User: The target is an N-acetyltransferase domain-containing protein from Gammaproteobacteria.

Target sequence: MAEMEFRAKDGNSYTIKIDDKGERIEVFLQGVNLGHILLERRCDPPIEPEHFYINDLALNKYRGKGLGEAALLFHINQFGVPILAAREHGPKREDGSHLIDDGVPFIRRMREKGIVCPEPEERD

Starting binder: RFPLPKNLDDEEMERLLEKYKRTNGVSDEEAKELRKDPKEFRKLLLKWLRKFIEIVNEWYDRR

Here is the predicted structure of the unmutated complex.
């Protein structure tokens, strides 16, 4: 379990925790779990180089505070492995989670900043 | 650095297809349609995979 403190511009200090496998990031304010990011570590030679794939984003209630960005940057710092995510449009889940919520604008912004890798097929 | 494959065997191509479907949101019905031209479908999958690998390699080169 890796842990850091992140002071957002709202003046609050959030705690970001990552499990040992890098597959669950949780964000806390004063001991209260505010949400999470779930990732899957993938590696399948000769097809897939090692990367983390975002399966779930559950921080939408606390958008605009930089928490998701800080969480992904912390993850990259801890593991040194690129982060990828699903395309904005895809089929219903089957655990290839295309999703709903406001994850689409967040992932778009993370790609613009180079925190999440770009999509392989098309440019945005 | 992860090498760019020039070709994959049938089992590897099937694993690539599953990855492609999950990543790009392609249904089993759409995959059946794409398989109607197996040579072009194979080229599509390999081209996509090489792009994916290039993106990841560039990330590692950048850090």
């Amino acid at each position: 379990m890796a842990e850091m403190e992140f002071r957002a511009k709202d003046g609050n200090s959030y705690t970001i925790k990552i499990d040992d496998k890098g597959e669950r990031i949780e964000v806390f304010l004063q001991g209260v779990n505010l949400g999470h990011i779930l990732l899957e570590r993938r590696c399948d030679p000769p097809i897939e180089p090692e990367h983390f794939y975002i399966n779930d984003l559950a921080l939408n209630k606390y958008r605009g505070k930089g928490l998701g960005e800080a969480a992904l940057l912390f993850h990259i710092n801890q593991f040194g492995v690129p982060i990828l995510a699903a395309r904005e449009h895809g089929p219903k889940r089957e655990d290839g989670s295309h999703l709903i919520d406001d994850g689409v604008p967040f992932i778009r912004r993370m790609r613009e900043k180079g925190i999440v890798c770009p999509e392989p097929e098309e440019r945005d | 650095r992860f090498p760019l494959p020039k070709n994959l065997d049938d089992e590897e191509m099937e694993r690539l297809l599953e990855k492609y479907k999950r990543t790009n949101g392609v249904s089993d019905e759409e995959a059946k349609e794409l398989r109607k031209d197996p040579k072009e479908f194979r080229k599509l999958l390999l081209k996509w995979l090489r792009k994916f690998i290039e993106i990841v390699n560039e990330w590692y080169d950048r850090r």

All structures and outcomes discussed here are a structural model's predictions, plausible but not checked by experiment.

What does the binder edit N24F do?

Model: N24, in the binder's first helix, rests against target R87. The edit is predicted to impair binding, so the starting design remains the baseline. F24 hydrogen-bonds to target R87 through its backbone and touches target P120, which binder F52 no longer reaches. Several polar contacts form elsewhere, so the contacts do not readily explain the decline.

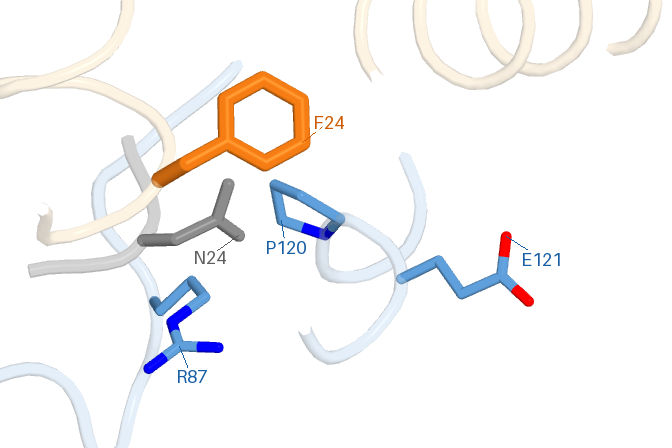
Binder edit N24F, with the old side chain in gray, the new one in orange, and target R87, P120 and E121 in blue. Dashes in these pictures mark polar contacts in a single prediction; some don't hold up in repeat predictions, and the text doesn't count them.

User: How does K51W fare?

Model: K51, in the binder's third helix, lies against target P120. Computed binding goes down, and the edit is dropped. W51 meets target E121 and R123, but binder W48 and F52 both lose target P120. The bulky ring may unsettle its neighbors' packing.

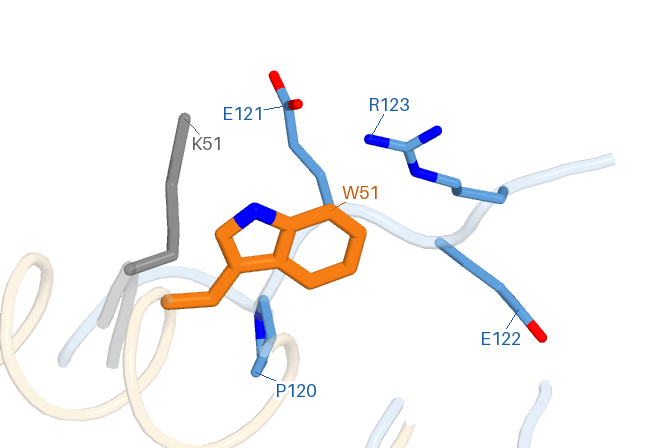
Binder edit K51W beside target P120, E121, E122 and R123.

User: What about R63K?

Model: R63, at the binder's C-terminus, only grazes target G80. The candidate is about level by the score, and the baseline stands. K63 hydrogen-bonds to the backbone of target G80, but a bond from a presumably mobile chain end may be worth little.

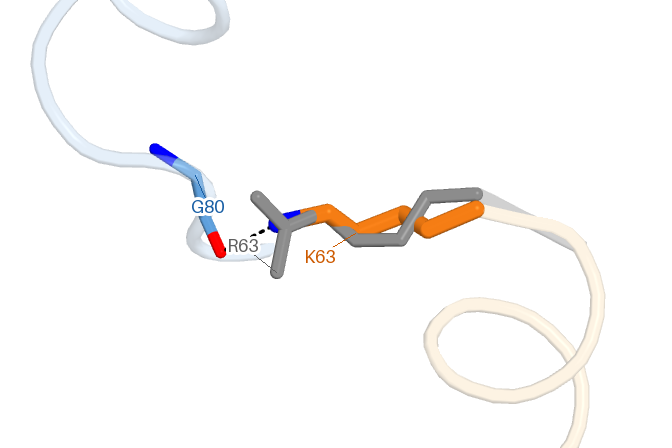
Binder edit R63K near target G80.

User: And R22N/N24R?

Model: In the first helix, binder R22 sits near the similarly charged target R42, while N24 touches target R87. Predicted binding hardly changes, and neither edit is kept. N22 brushes target Y53. R24 forms a salt bridge with target E122, which binder Y20, L44 and W48 also reach, but it lies against the positive target R87. Attraction and repulsion may cancel.

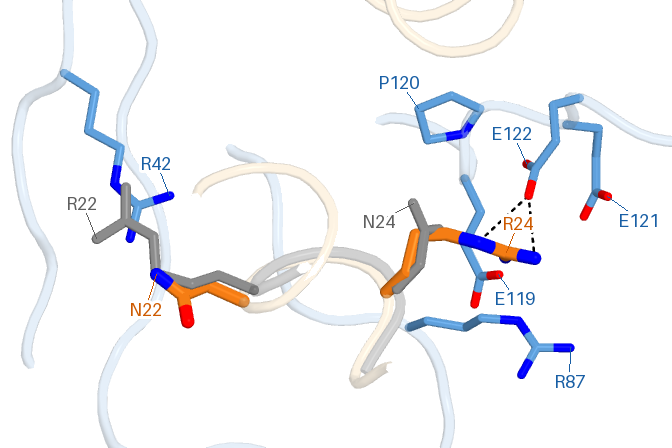
Binder edits R22N/N24R with target R42, R87 and E119 through E122.

User: What happens with V56M?

Model: V56, in the third helix, contacts target P49. The modelled interface improves, and this candidate becomes the baseline. M56 keeps that contact and extends to target H51, P82 and L84. The pose shifts, letting binder T23 hydrogen-bond through its backbone to target R87, and binder N24 to the backbone of target R123. The longer, flexible methionine probably fills a largely nonpolar patch that valine cannot span.

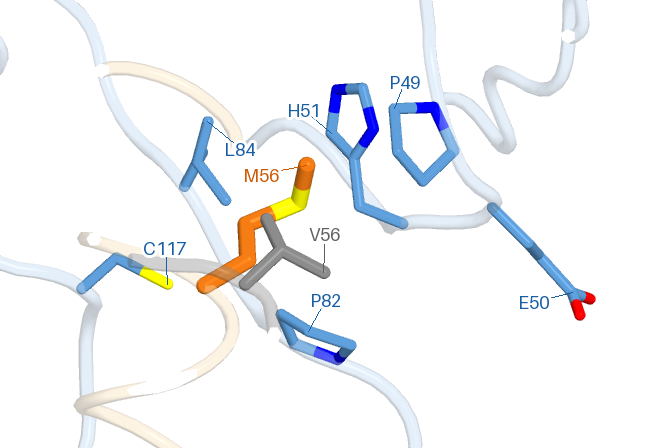
Binder edit V56M among target P49, H51, P82 and L84.

User: What does L16K/R62K do?

Model: L16, in the first helix, sits against target I47, and R62, in the third, hydrogen-bonds to the backbone of target E112. This candidate is far less likely to bind, by the model, and is discarded. It cannot be placed reliably on the target, so there are no new contacts to interpret. Putting a charge against nonpolar I47 is a plausible cause, though the edits are not separated.

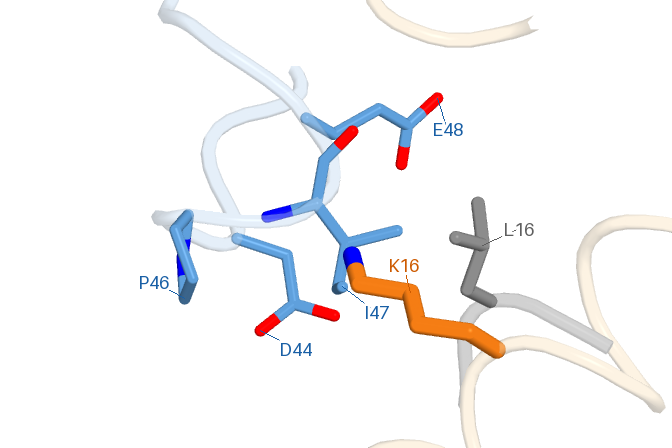
Binder edit L16K, laid onto the earlier design's pose, with target D44, P46, I47 and E48.

User: How about E12V/L16V?

Model: These first-helix residues meet one target loop, E12 at P46 and L16 at I47. Computed binding goes down sharply, so both edits are dropped. V16 still touches target I47, but V12 only skims the loop. Binder L8 loses target P46, and binder N24 loses target R123. Short, branched valines may reach poorly and weaken the helix, although neither edit can be blamed alone.

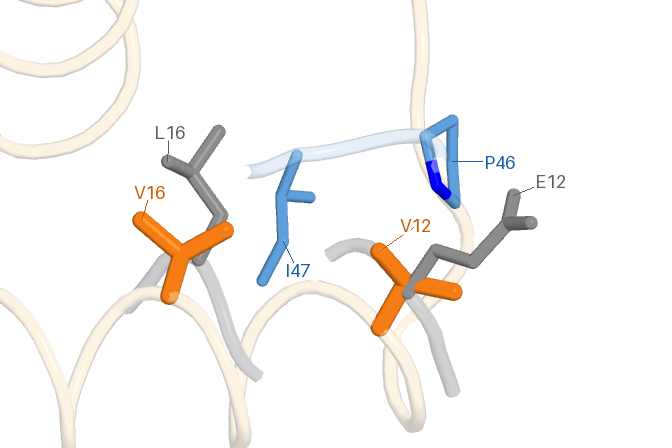
Binder edits E12V/L16V beside target P46 and I47.

User: What does N24F do with M56 in place?

Model: Here binder N24 lies against target R123 and hydrogen-bonds to its backbone. The modelled interface deteriorates greatly, and N24 stays. F24 makes only glancing contact with target R87. Binder T23 loses its bond to that arginine, and binder K51 its salt bridge with target E121. A phenyl ring cannot replace the amide's hydrogen bond, which may loosen this whole edge.

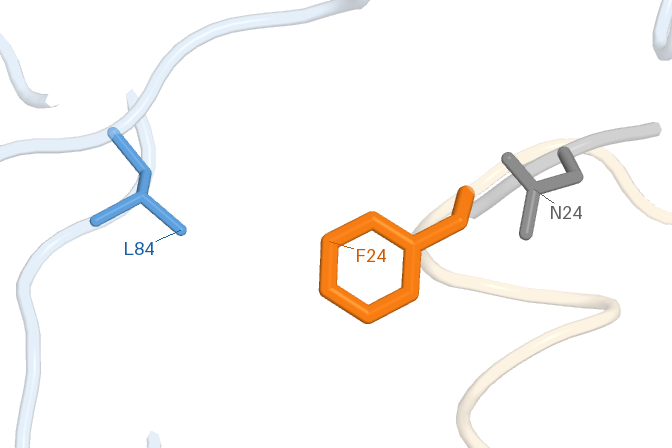
Binder edit N24F, with the old binder laid onto the new pose and target L84 shown.

User: And K51E?

Model: In this baseline, binder K51 forms a salt bridge with target E121. The candidate is inferior by the score and is set aside. E51 puts a negative charge beside that glutamate, while binder T23 and N24 lose their bonds to target R87 and R123. Repulsion probably disturbs the target's C-terminal tail.

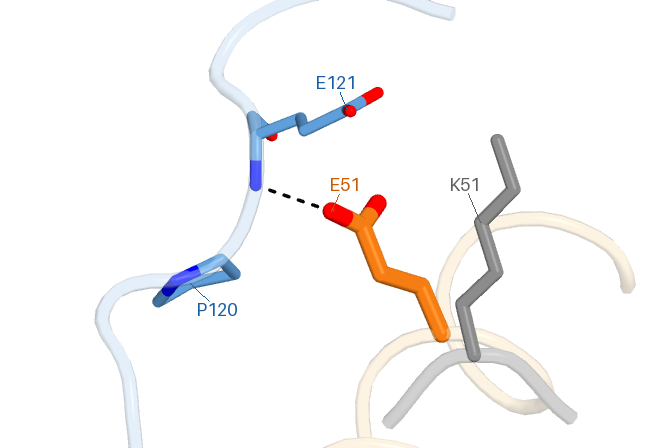
Binder edit K51E near target P120 and E121.

User: How does T23E fare?

Model: T23, in the first helix, hydrogen-bonds through its backbone to target R87. The edit is predicted to improve binding and joins V56M in the baseline. E23 keeps that bond, despite sitting near the negative target E48. Binder R22 now pairs with E48, and binder W59 bonds to the backbone of target G114. These gains, and perhaps the target's nearby arginines, may outweigh the repulsion.

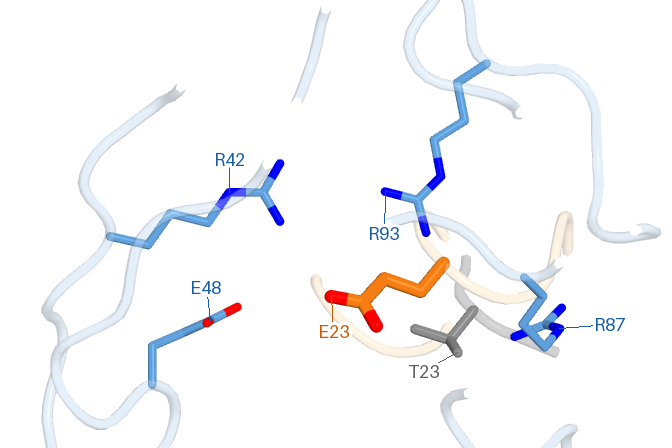
Binder edit T23E among target R42, E48, R87 and R93.

User: What does K51E do on this baseline?

Model: Binder K51 both rests on target E121 and pairs with its charge. Computed binding goes down, so the lysine stays. E51 again faces a like charge, and binder Y20 and N24 lose their hydrogen bonds to target R123. The disturbance appears to spread along the target's tail.

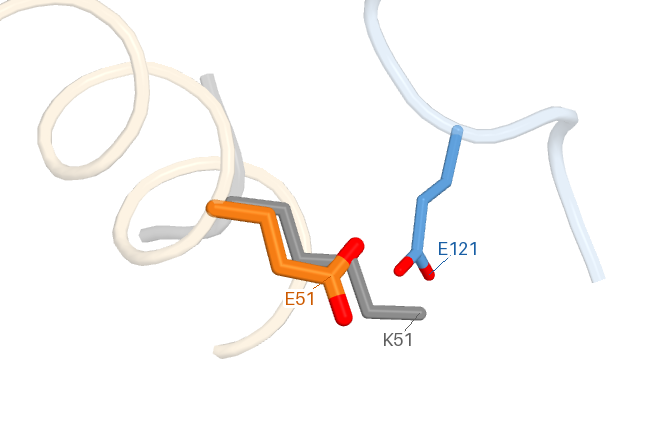
Binder edit K51E beside target E121.

User: What about E12Q?

Model: Binder E12 leans on target P46. Predicted binding is essentially unchanged, and the edit is not carried forward. Q12 touches the same proline, though a few contacts lapse elsewhere, including binder R15's bond to the backbone of target P45. Position 12 seems to need no charge, since a neutral side chain of similar length serves about as well.

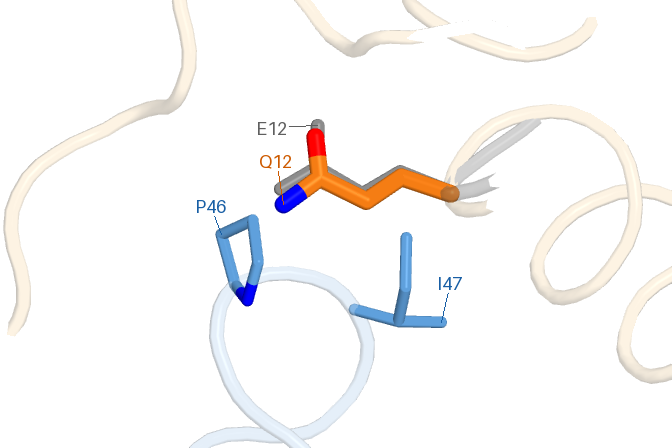
Binder edit E12Q with target P46 and I47.

User: And E23Q?

Model: Binder E23 lies near target E48 and bonds through its backbone to target R87. The edit is predicted to impair binding severely, and E23 is retained. Q23 only brushes target Y53, R87 and E119, and binder Y20 loses its bond to target R123. Glutamine has nearly the same shape, so the negative charge probably matters, perhaps because target R42, R87 and R93 are nearby.

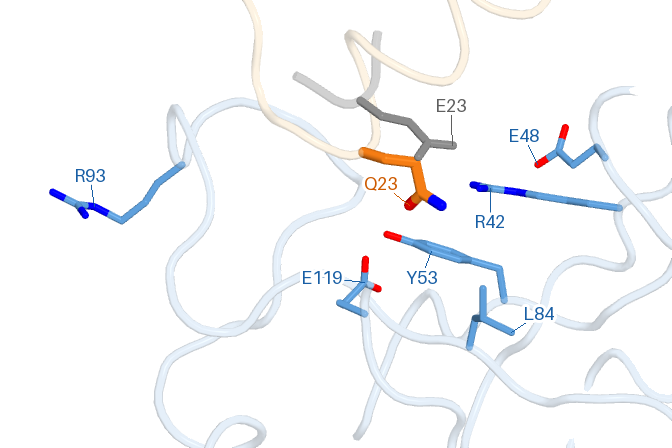
Binder edit E23Q among target R42, E48, Y53, R93 and E119.

User: What happens with F2L/Y60K?

Model: F2, in the binder's opening loop, contacts target P49 and P82, while Y60, in the third helix, also rests on P82. The candidate is superior by the score, and both edits enter the baseline. L2 keeps only target P49, and K60 scarcely reaches P82. Binder R62 and R63 gain contacts with target G114 as W59 loses its bond there. Less bulk may let the helix end settle differently, but this comparison cannot apportion the credit.

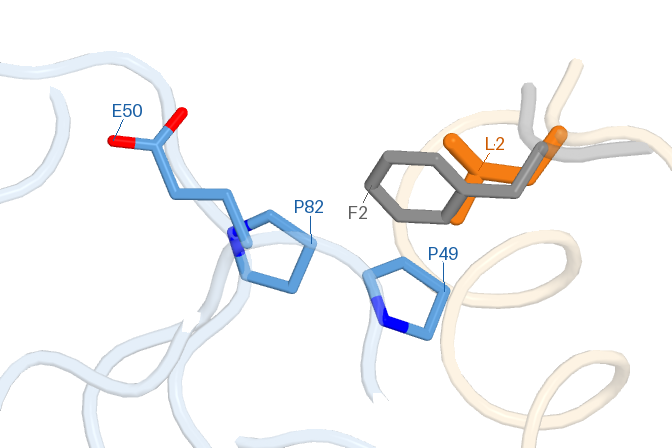
Binder edit F2L near target P49, E50 and P82.

User: How does K51E fare alongside those edits?

Model: Binder K51 still lies against target E121 in a salt bridge. The model makes this candidate less likely to bind, and the baseline holds. E51 hardly meets E121, binder Y20 loses target R123, and binder E23 loses its bond to target R87. Together with the tryptophan result, this suggests that a flexible, positive side chain suits the spot.

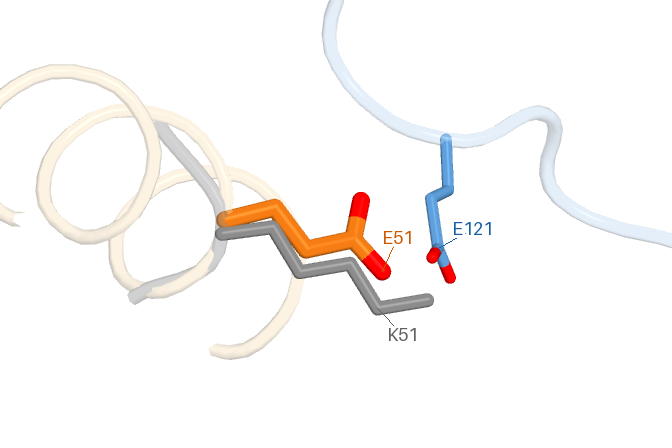
Binder edit K51E with target E121.

User: And N24F on this baseline?

Model: Binder N24 touches target R123 and bonds to its backbone. Computed binding goes down steeply, so the edit is rejected. F24 still touches R123 but lacks the hydrogen bond, and farther away binder L8 and E12 come off target P46. The ring may shift the first helix enough to spoil packing at its other end.

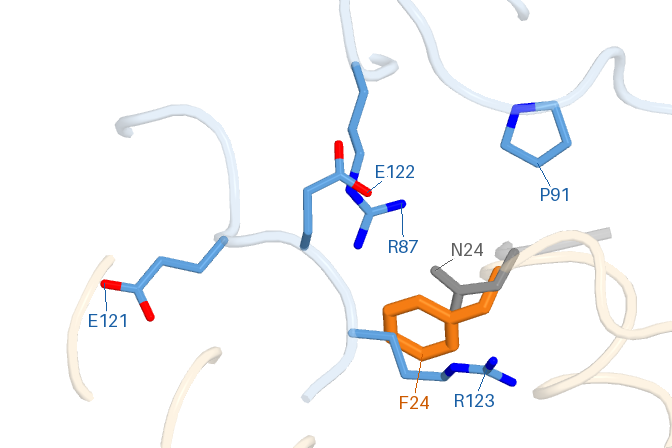
Binder edit N24F among target R87, P91, E121, E122 and R123.

User: What does R63Q do?

Model: Binder R63 now hydrogen-bonds to the backbone of target G114. The modelled interface is about as good as before, and R63 stays. Q63 makes the same bond, and binder K19 regains contact with target I47. As with lysine earlier, this end seems to tolerate another long polar side chain.

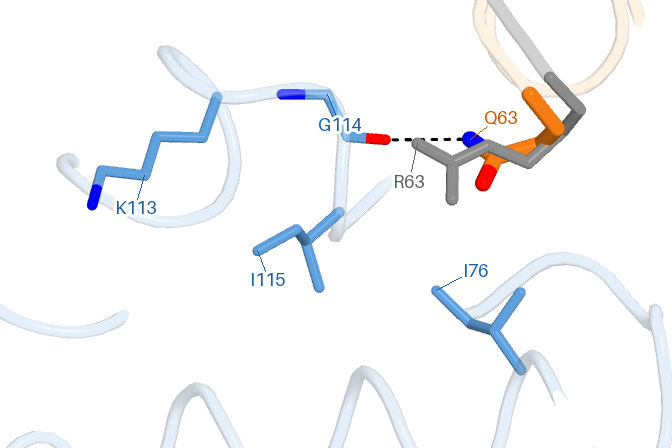
Binder edit R63Q near target I76, K113, G114 and I115.

User: What about K60Y?

Model: Binder K60 makes only marginal contact with target P82. Restoring tyrosine leaves computed binding about the same, so the baseline keeps K60. Y60 settles against the proline again without evident benefit. This suggests that F2L supplies most of the gain from F2L/Y60K.

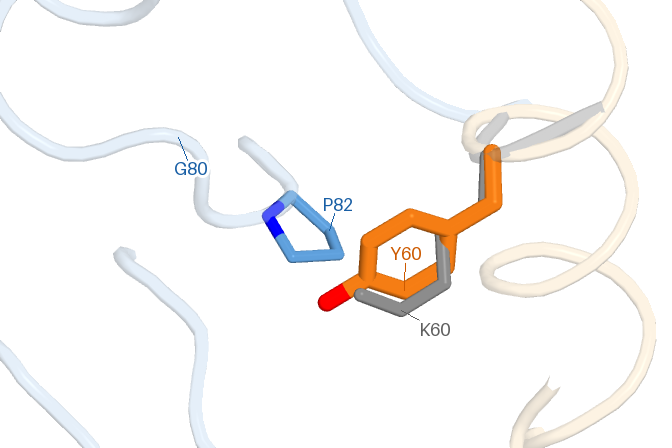
Binder edit K60Y beside target G80 and P82.

User: Which design is best overall?

Model: The binder carrying F2L/T23E/V56M/Y60K is far superior to the start by the score, and its interface is predicted with confidence.

Its sequence is: RLPLPKNLDDEEMERLLEKYKRENGVSDEEAKELRKDPKEFRKLLLKWLRKFIEIMNEWKDRR

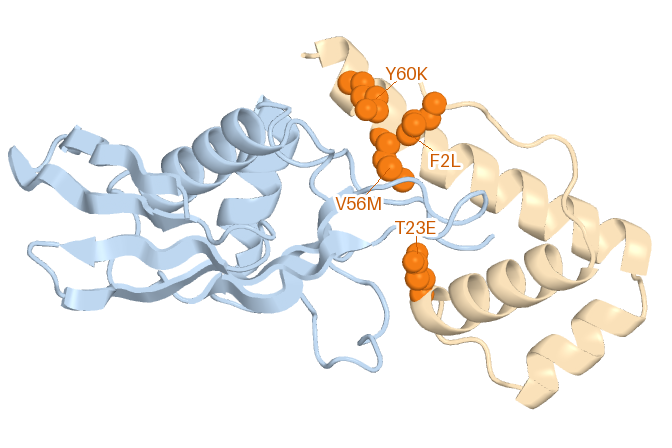
The final complex, with the target in pale blue, the binder in pale orange, and side chains that differ from the start as orange spheres.

User: What does this target want from a binder?

Model: The predictions favor a nonpolar center on the binder's third helix. A long, flexible M56 spans target P49, H51, P82 and L84. Around it, binder F52, I55 and W59 cover a surface that includes target I76, L84 and C117, although no edit tests them. Binder L2, L8, E12 and L16 hold the target loop containing P46, I47 and P49, with leucine apparently preferable to phenylalanine at position 2.

At the rim, the predictions favor matched polar groups. Binder position 23 does best with glutamate, which pairs with target R93 in the final design. Asparagine at 24 bonds to the backbone of target R123, and lysine at 51 complements target E121. Binder positions 60 and 63 tolerate the alternatives tried, and 12 accepts glutamine.

The model disfavors phenylalanine at 24, glutamate or tryptophan at 51, and a neutral amide at 23. Charging or shortening L16 also looks risky, though that evidence comes only from paired edits.